Scientist: The target is a HIRAN domain-containing protein from Massilia: MRDEVPKISGPGYYRINVAGESFYRDSLIRICGPRREDGVNIETYAELVLQDDNPYDKFAVQVWIDGHQVGHLPRESARAFRRIVRYGQLSQHERFKCAAVIRGGWDRGAGDHGDYGVRLDLPQDDD

The starting nanobody, numbered sequentially, is: DVQLVESGGGSVQAGGSLRLSCAASGRTLSDYIMAWFRQAPGKEREFVVAIFWEFGLTSYADSVKGRFTISVDNAKDTVYLQMNSLKPEDTAVYYCAARRSSFSSSGDYDYWGLGTQVTVSS

The two are predicted to dock like this:
Amino acid sequence: MRDEVPKISGPGYYRINVAGESFYRDSLIRICGPRREDGVNIETYAELVLQDDNPYDKFAVQVWIDGHQVGHLPRESARAFRRIVRYGQLSQHERFKCAAVIRGGWDRGAGDHGDYGVRLDLPQDDD
Amino acid sequence: DVQLVESGGGSVQAGGSLRLSCAASGRTLSDYIMAWFRQAPGKEREFVVAIFWEFGLTSYADSVKGRFTISVDNAKDTVYLQMNSLKPEDTAVYYCAARRSSFSSSGDYDYWGLGTQVTVSS
């Protein structure tokens, strides 16, 4: 068996927005179900995957929930996370786990609707 | 704020090609999702394609897959739309749009260009 996936914990505020969820709407619908009148607020876990071979950003970090990609860490968050990995002596790992929440996904009719969004509980540089 | 200026529109015969450009200014585009929309007379504006600048992720409307290609030039802060195998149905005003890459509650695009006309003759 491969090594356990390390869990990285933040201060509990879910302050890190995932970026690019709109490119993964089908995945988020599969995880959460169809839009609901009041949307969702689902506490779960995300897997962070270092994507060193990304042709556009060698420091990219993918965000996966329930076996589906749902986005990336924003550019600056990805770099901060990679610093945490390096300084925490976790560089042998390419995958990490953190607490996540999925919010949004409402549909109240008459054009009142919103996309799903993912927020993560990760440490920040100035913590 | 982001300012967007489209260019490259014009008239072309069916089966032809055009390349649209969208010059962006005001902010680093790596933070943004860039998109093209189009609107034909008497119709609602429709999504054509989006690109997440930082990661090169793309999403195409089914009606344009295989014919249109979006790309970015980071050095020039410009987004391109290469349109091949054009059909009369592609006739529309094409708009460049941008929004921040992080989730917003609406998912709406915040910045829009004034548009460039594309006319495809039979």

Colleague: All structures and binding effects here are computed, not measured.

Scientist: Binder L57, in CDR2, rests on target F23, Y24 and H72, and CDR3's S105 on target W106. How do L57R and S105D affect predicted binding?

Colleague: It drops sharply, and no reliable pose emerges. A charge may sit poorly against those aromatic rings, though either mutation could be responsible.

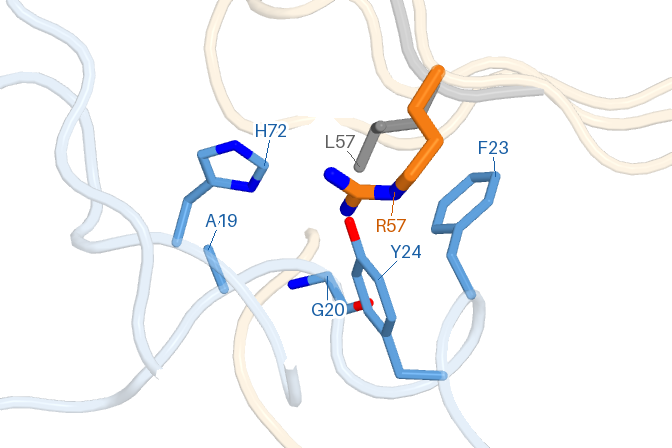
L57R overlaid on the earlier pose near target F23, Y24 and H72, with the old side chain gray, the new orange and target residues blue. Each close-up shows one of several predicted models, with close polar atoms joined by dashes; the text goes by what most predictions agree on, which may be fewer bonds.

Scientist: In CDR2, A50 touches target F23, while F52 covers target A19, G20 and F23. Suppose we introduce A50N and F52Y?

Colleague: Binding would probably weaken greatly, with no dependable pose. Both add bulk and polarity where there may be little room.

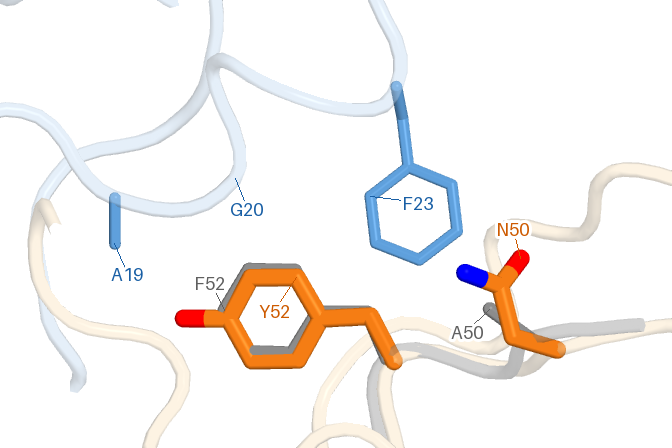
F52Y and A50N beside target A19, G20 and F23.

Scientist: CDR3's S102 grazes target N17, V18, A19 and P74. Is S102D with L57T, at the aromatic patch, beneficial, detrimental or neutral?

Colleague: Beneficial, by prediction, so this becomes the working design. T57 keeps only target F23, and D102's contacts stay faint. Binder F55 gains a backbone hydrogen bond to target N54, and framework V72 meets target Y56. Perhaps the smaller threonine lets CDR2 settle differently.

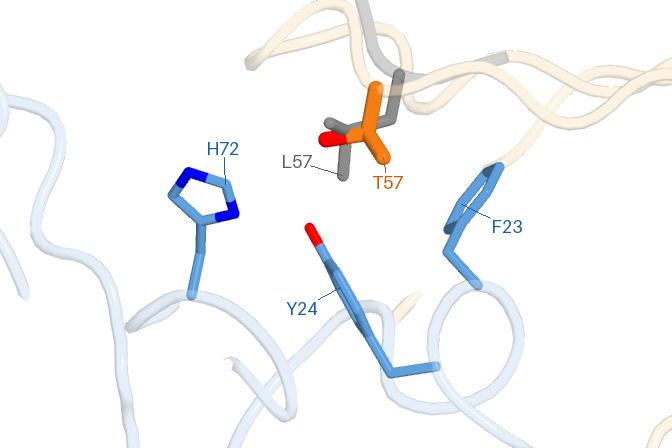
L57T beside target F23, Y24 and H72.

Scientist: CDR2's E54 forms a salt bridge with target R75 but lies near the negative target D57. Could E54L boost affinity, alongside T57L over target F23?

Colleague: No, they likely reduce it. L54 touches R75 without the salt bridge, and although L57 regains target Y24, the new contacts with target N54 and Y56 disappear. Either loss could matter.

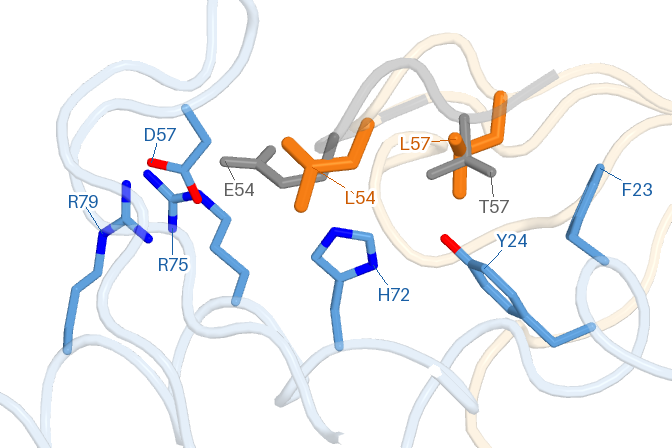
E54L and T57L near target F23, Y24, D57 and R75.

Scientist: In CDR3, S101 and S105 make backbone-to-backbone hydrogen bonds with target G20 and D115 respectively, and S105 touches W106. What do S101P and S105A do to binding?

Colleague: It falls steeply in the prediction. Those contacts all survive, so they don't explain the result.

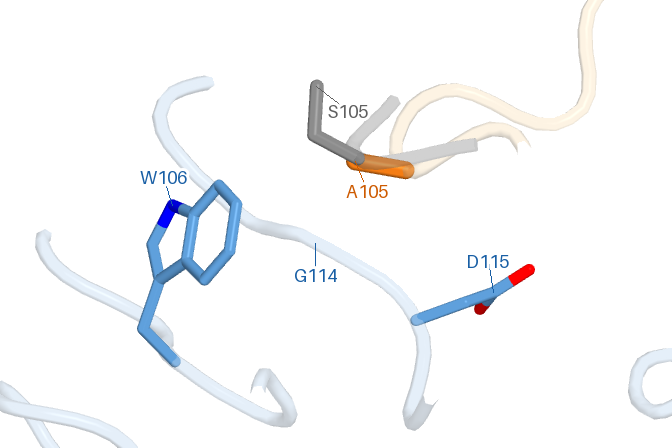
S105A beside target W106, G114 and D115.

Scientist: What if we combine F52S, over target A19, G20 and F23, with S101G, at the bond to G20?

Colleague: Binding would probably be much weaker, and no convincing pose appears. Serine gives up a large nonpolar surface, and glycine may loosen CDR3.

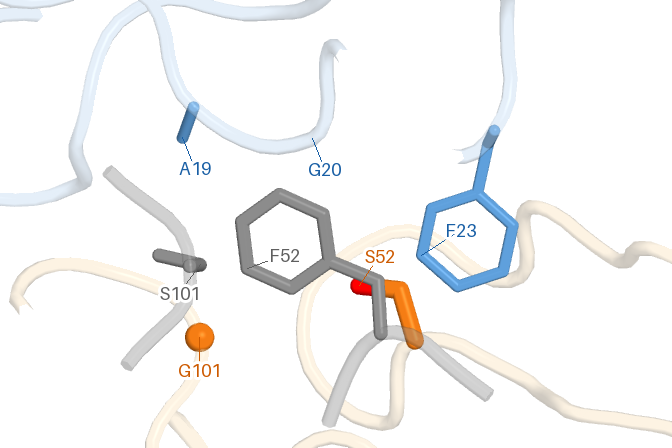
F52S and S101G near target A19, G20 and F23.

Scientist: CDR2's T58 only brushes target F23, and D102 lightly meets target residues N17 to A19 and E21. How would you label T58P with D102S?

Colleague: Strongly detrimental in the model, with no trustworthy pose. The starting design docks with serine at 102, so I suspect proline distorts CDR2's backbone.

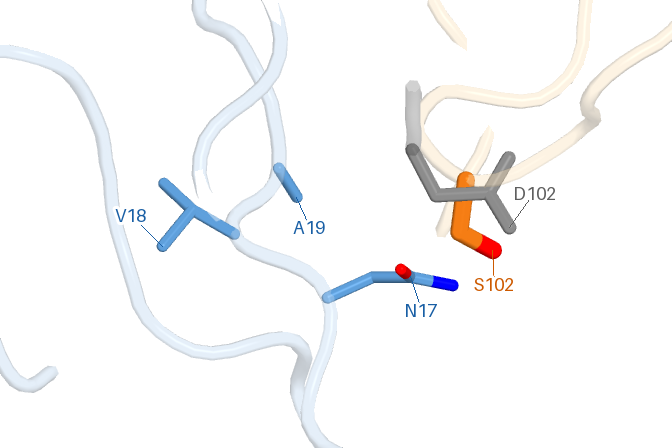
D102S overlaid on the earlier pose near target N17, V18 and A19.

Scientist: CDR1's M34 has no consistent target contact, and CDR3's G107 skims target D115. Could M34L and G107D strengthen binding?

Colleague: No, it likely stays level, so neither is kept. L34 still lacks steady contact. D107 hydrogen-bonds to target H113 but approaches the like-charged D115, and binder V72 leaves target Y56. These effects may cancel.

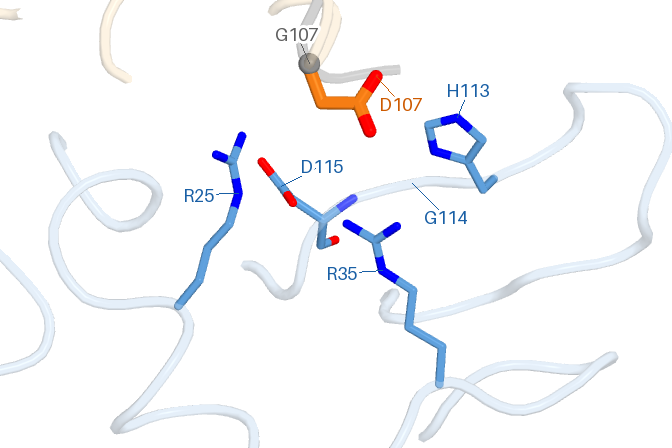
G107D near target H113, G114 and D115.

Scientist: CDR1's I33 leans on target F23, and S101 pairs with target G20. How does binding respond to I33V and S101R?

Colleague: Predicted binding plunges, leaving no credible pose. Valine may cover F23 less well, or arginine may crowd the target's G20 loop.

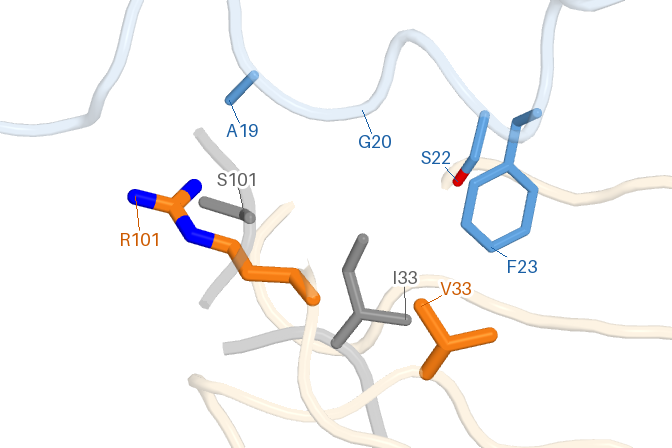
S101R and I33V near target A19, G20, S22 and F23.

Scientist: CDR1's S30 just reaches target R75. Suppose we pair S30H with F52L, over target A19, G20 and F23?

Colleague: Binding would likely improve, and this is the new working design. H30 lies against R75, while L52 keeps G20 and F23. Binder F55 adds target L73 and T57 adds target Y24, though V72 loses target Y56. Leucine may supply nonpolar cover that serine lacks, without tyrosine's bulk, but histidine could equally explain the gain.

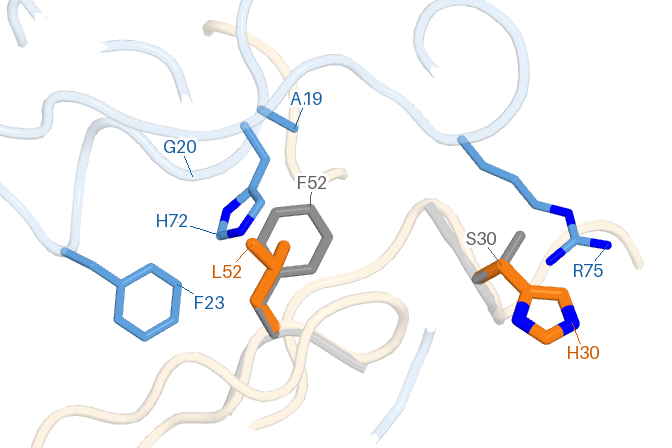
F52L and S30H near target G20, F23 and R75.

Scientist: CDR2's F55 bonds to target N54 and nestles among D57, A60, H72, L73 and P74. S101 now also touches target A19. What's the verdict on F55W with S101D?

Colleague: Predicted to be very detrimental. W55 keeps most contacts, trading L73 for R75. D101 bonds to G20's backbone, but the backbone-to-backbone pairing goes, and its charge nears target E21. Binder L52 also loses G20. Repulsion and a disturbed fit are plausible causes.

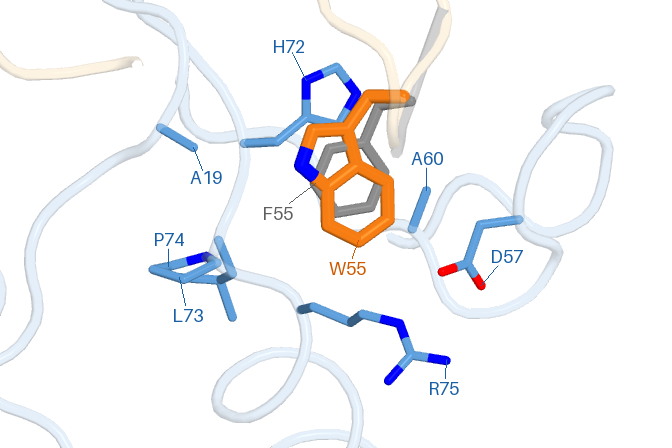
F55W among target D57, A60, H72, L73, P74 and R75.

Scientist: In CDR2, I51 grazes target F23 and Y56, and T58 grazes F23. Could I51P and T58P help?

Colleague: No, they likely cut binding severely, and the pose becomes unreliable. Proline lacks a backbone NH and restricts the chain, so even lightly touching positions may matter for CDR2's shape.

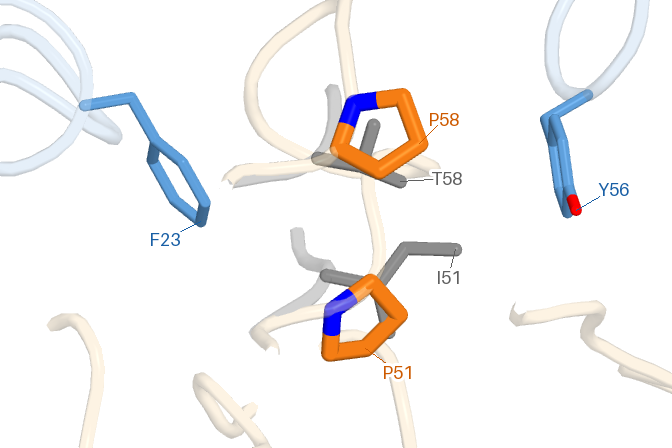
I51P and T58P overlaid on the earlier pose near target F23 and Y56.

Scientist: Take F55 again, against target H72 and its neighbours, and S101, against target A19 and G20. How favourable is binding with F55M and S101H?

Colleague: Far less so, by prediction. H101 keeps the G20 bond and adds target P74, but M55 loses target N54, L73 and P74, and L52 leaves G20. Flexible methionine may fill this site less well than phenylalanine, or histidine may be too large.

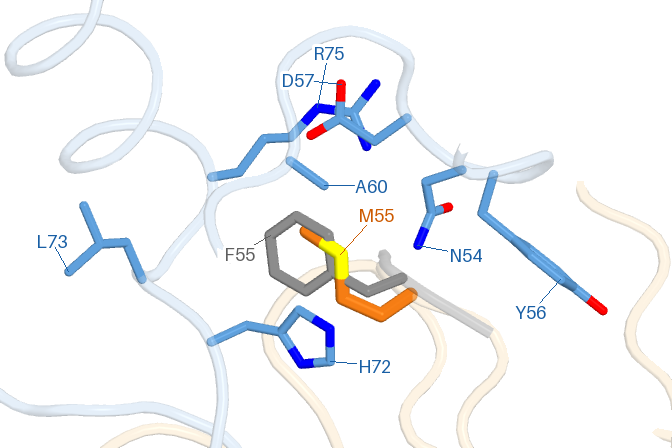
F55M near target N54, D57, A60, H72 and L73.

Scientist: T57 sits on target F23 and Y24, and CDR3's R99 lies near the positive target R25. What would happen with T57Y and R99V?

Colleague: Binding would probably weaken. The nanobody adopts a different pose, with Y57 against target I8, A80, F81, I84, L122 and P123, and V99 against target Y87. Tyrosine may not fit the original site, and removing a possible repulsion brings no net gain.

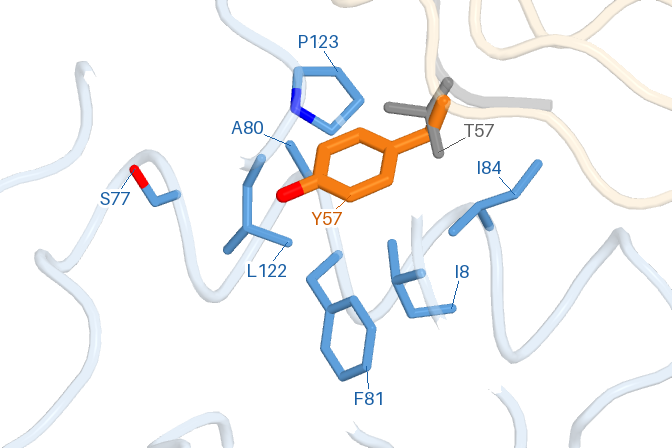
T57Y near target I8, A80, F81, I84, L122 and P123, with the old binder laid onto the new pose.

Scientist: How would you class F55M, beside target H72, combined with T57S, over target F23 and Y24?

Colleague: Heavily detrimental in the prediction, without a settled pose. Losing both the ring and threonine's methyl group may leave CDR2 too little nonpolar contact.

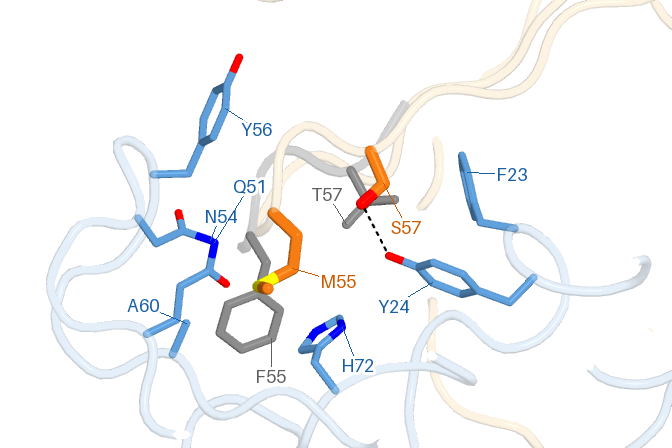
F55M and T57S near target F23, Y24, A60 and H72.

Scientist: E54 still bridges to target R75 near target D57, and CDR3's F103 lies on target Y116 and G117. Could E54D and F103L raise affinity?

Colleague: Yes, they likely do, and both are kept. D54 touches R75 without a salt bridge and clears D57, while L103 makes no steady contact. Binder F55 exchanges target L73 for R75, and V72 regains target Y56. Less repulsion may help, but L54 also cleared D57 in a weaker mutant, so that cannot be the whole story.

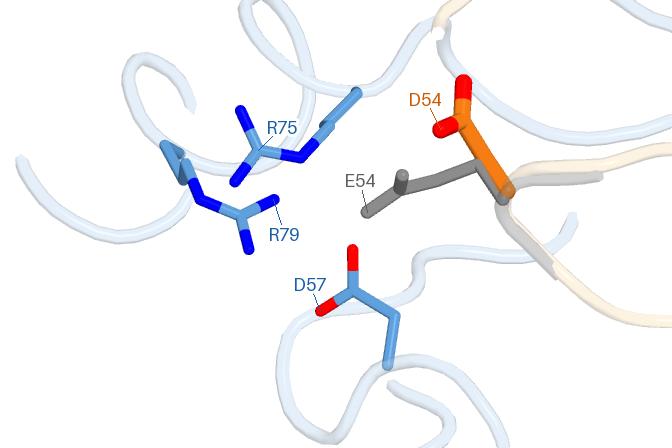
E54D near target D57, R75 and R79.

Scientist: Which design comes out best overall?

Colleague: That one, carrying S30H, F52L, E54D, L57T, S102D and F103L. Its interface is confidently modelled, and its predicted binding is far better than the start's: DVQLVESGGGSVQAGGSLRLSCAASGRTLHDYIMAWFRQAPGKEREFVVAILWDFGTTSYADSVKGRFTISVDNAKDTVYLQMNSLKPEDTAVYYCAARRSDLSSSGDYDYWGLGTQVTVSS

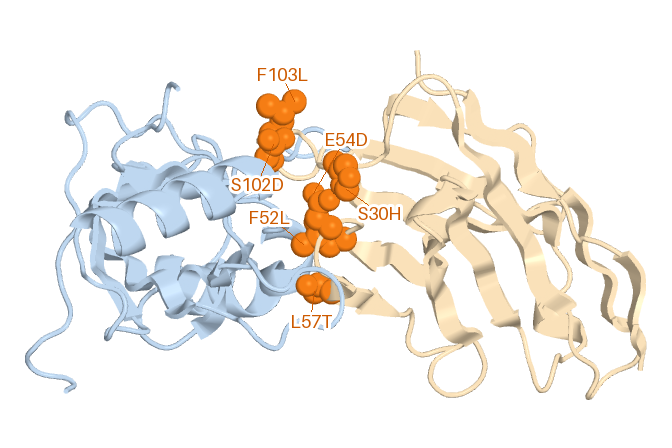
The final complex, target pale blue and binder pale orange, with side chains that differ from the start as orange spheres.

Scientist: So what does this target want from a binder?

Colleague: The predictions favor compact, mostly nonpolar cover for target F23, from binder I33, A50, L52, T57 and S59. They favor phenylalanine at 55 against target A60 and H72, histidine at 30 and aspartate at 54 beside target R75, and binder I51 and V72 against target Y56.

In CDR3, they favor serines at 101 and 105, pairing backbones with target G20 and D115. Binder R99 bonds to target S22 and D115, and D102 rests on target A19.

They disfavor replacing S101 or F55, prolines in CDR2, polar substitutions at 50 and 52, and arginine, tyrosine or serine at 57. Every mutation is tested in a pair, so these single-position preferences remain inferences.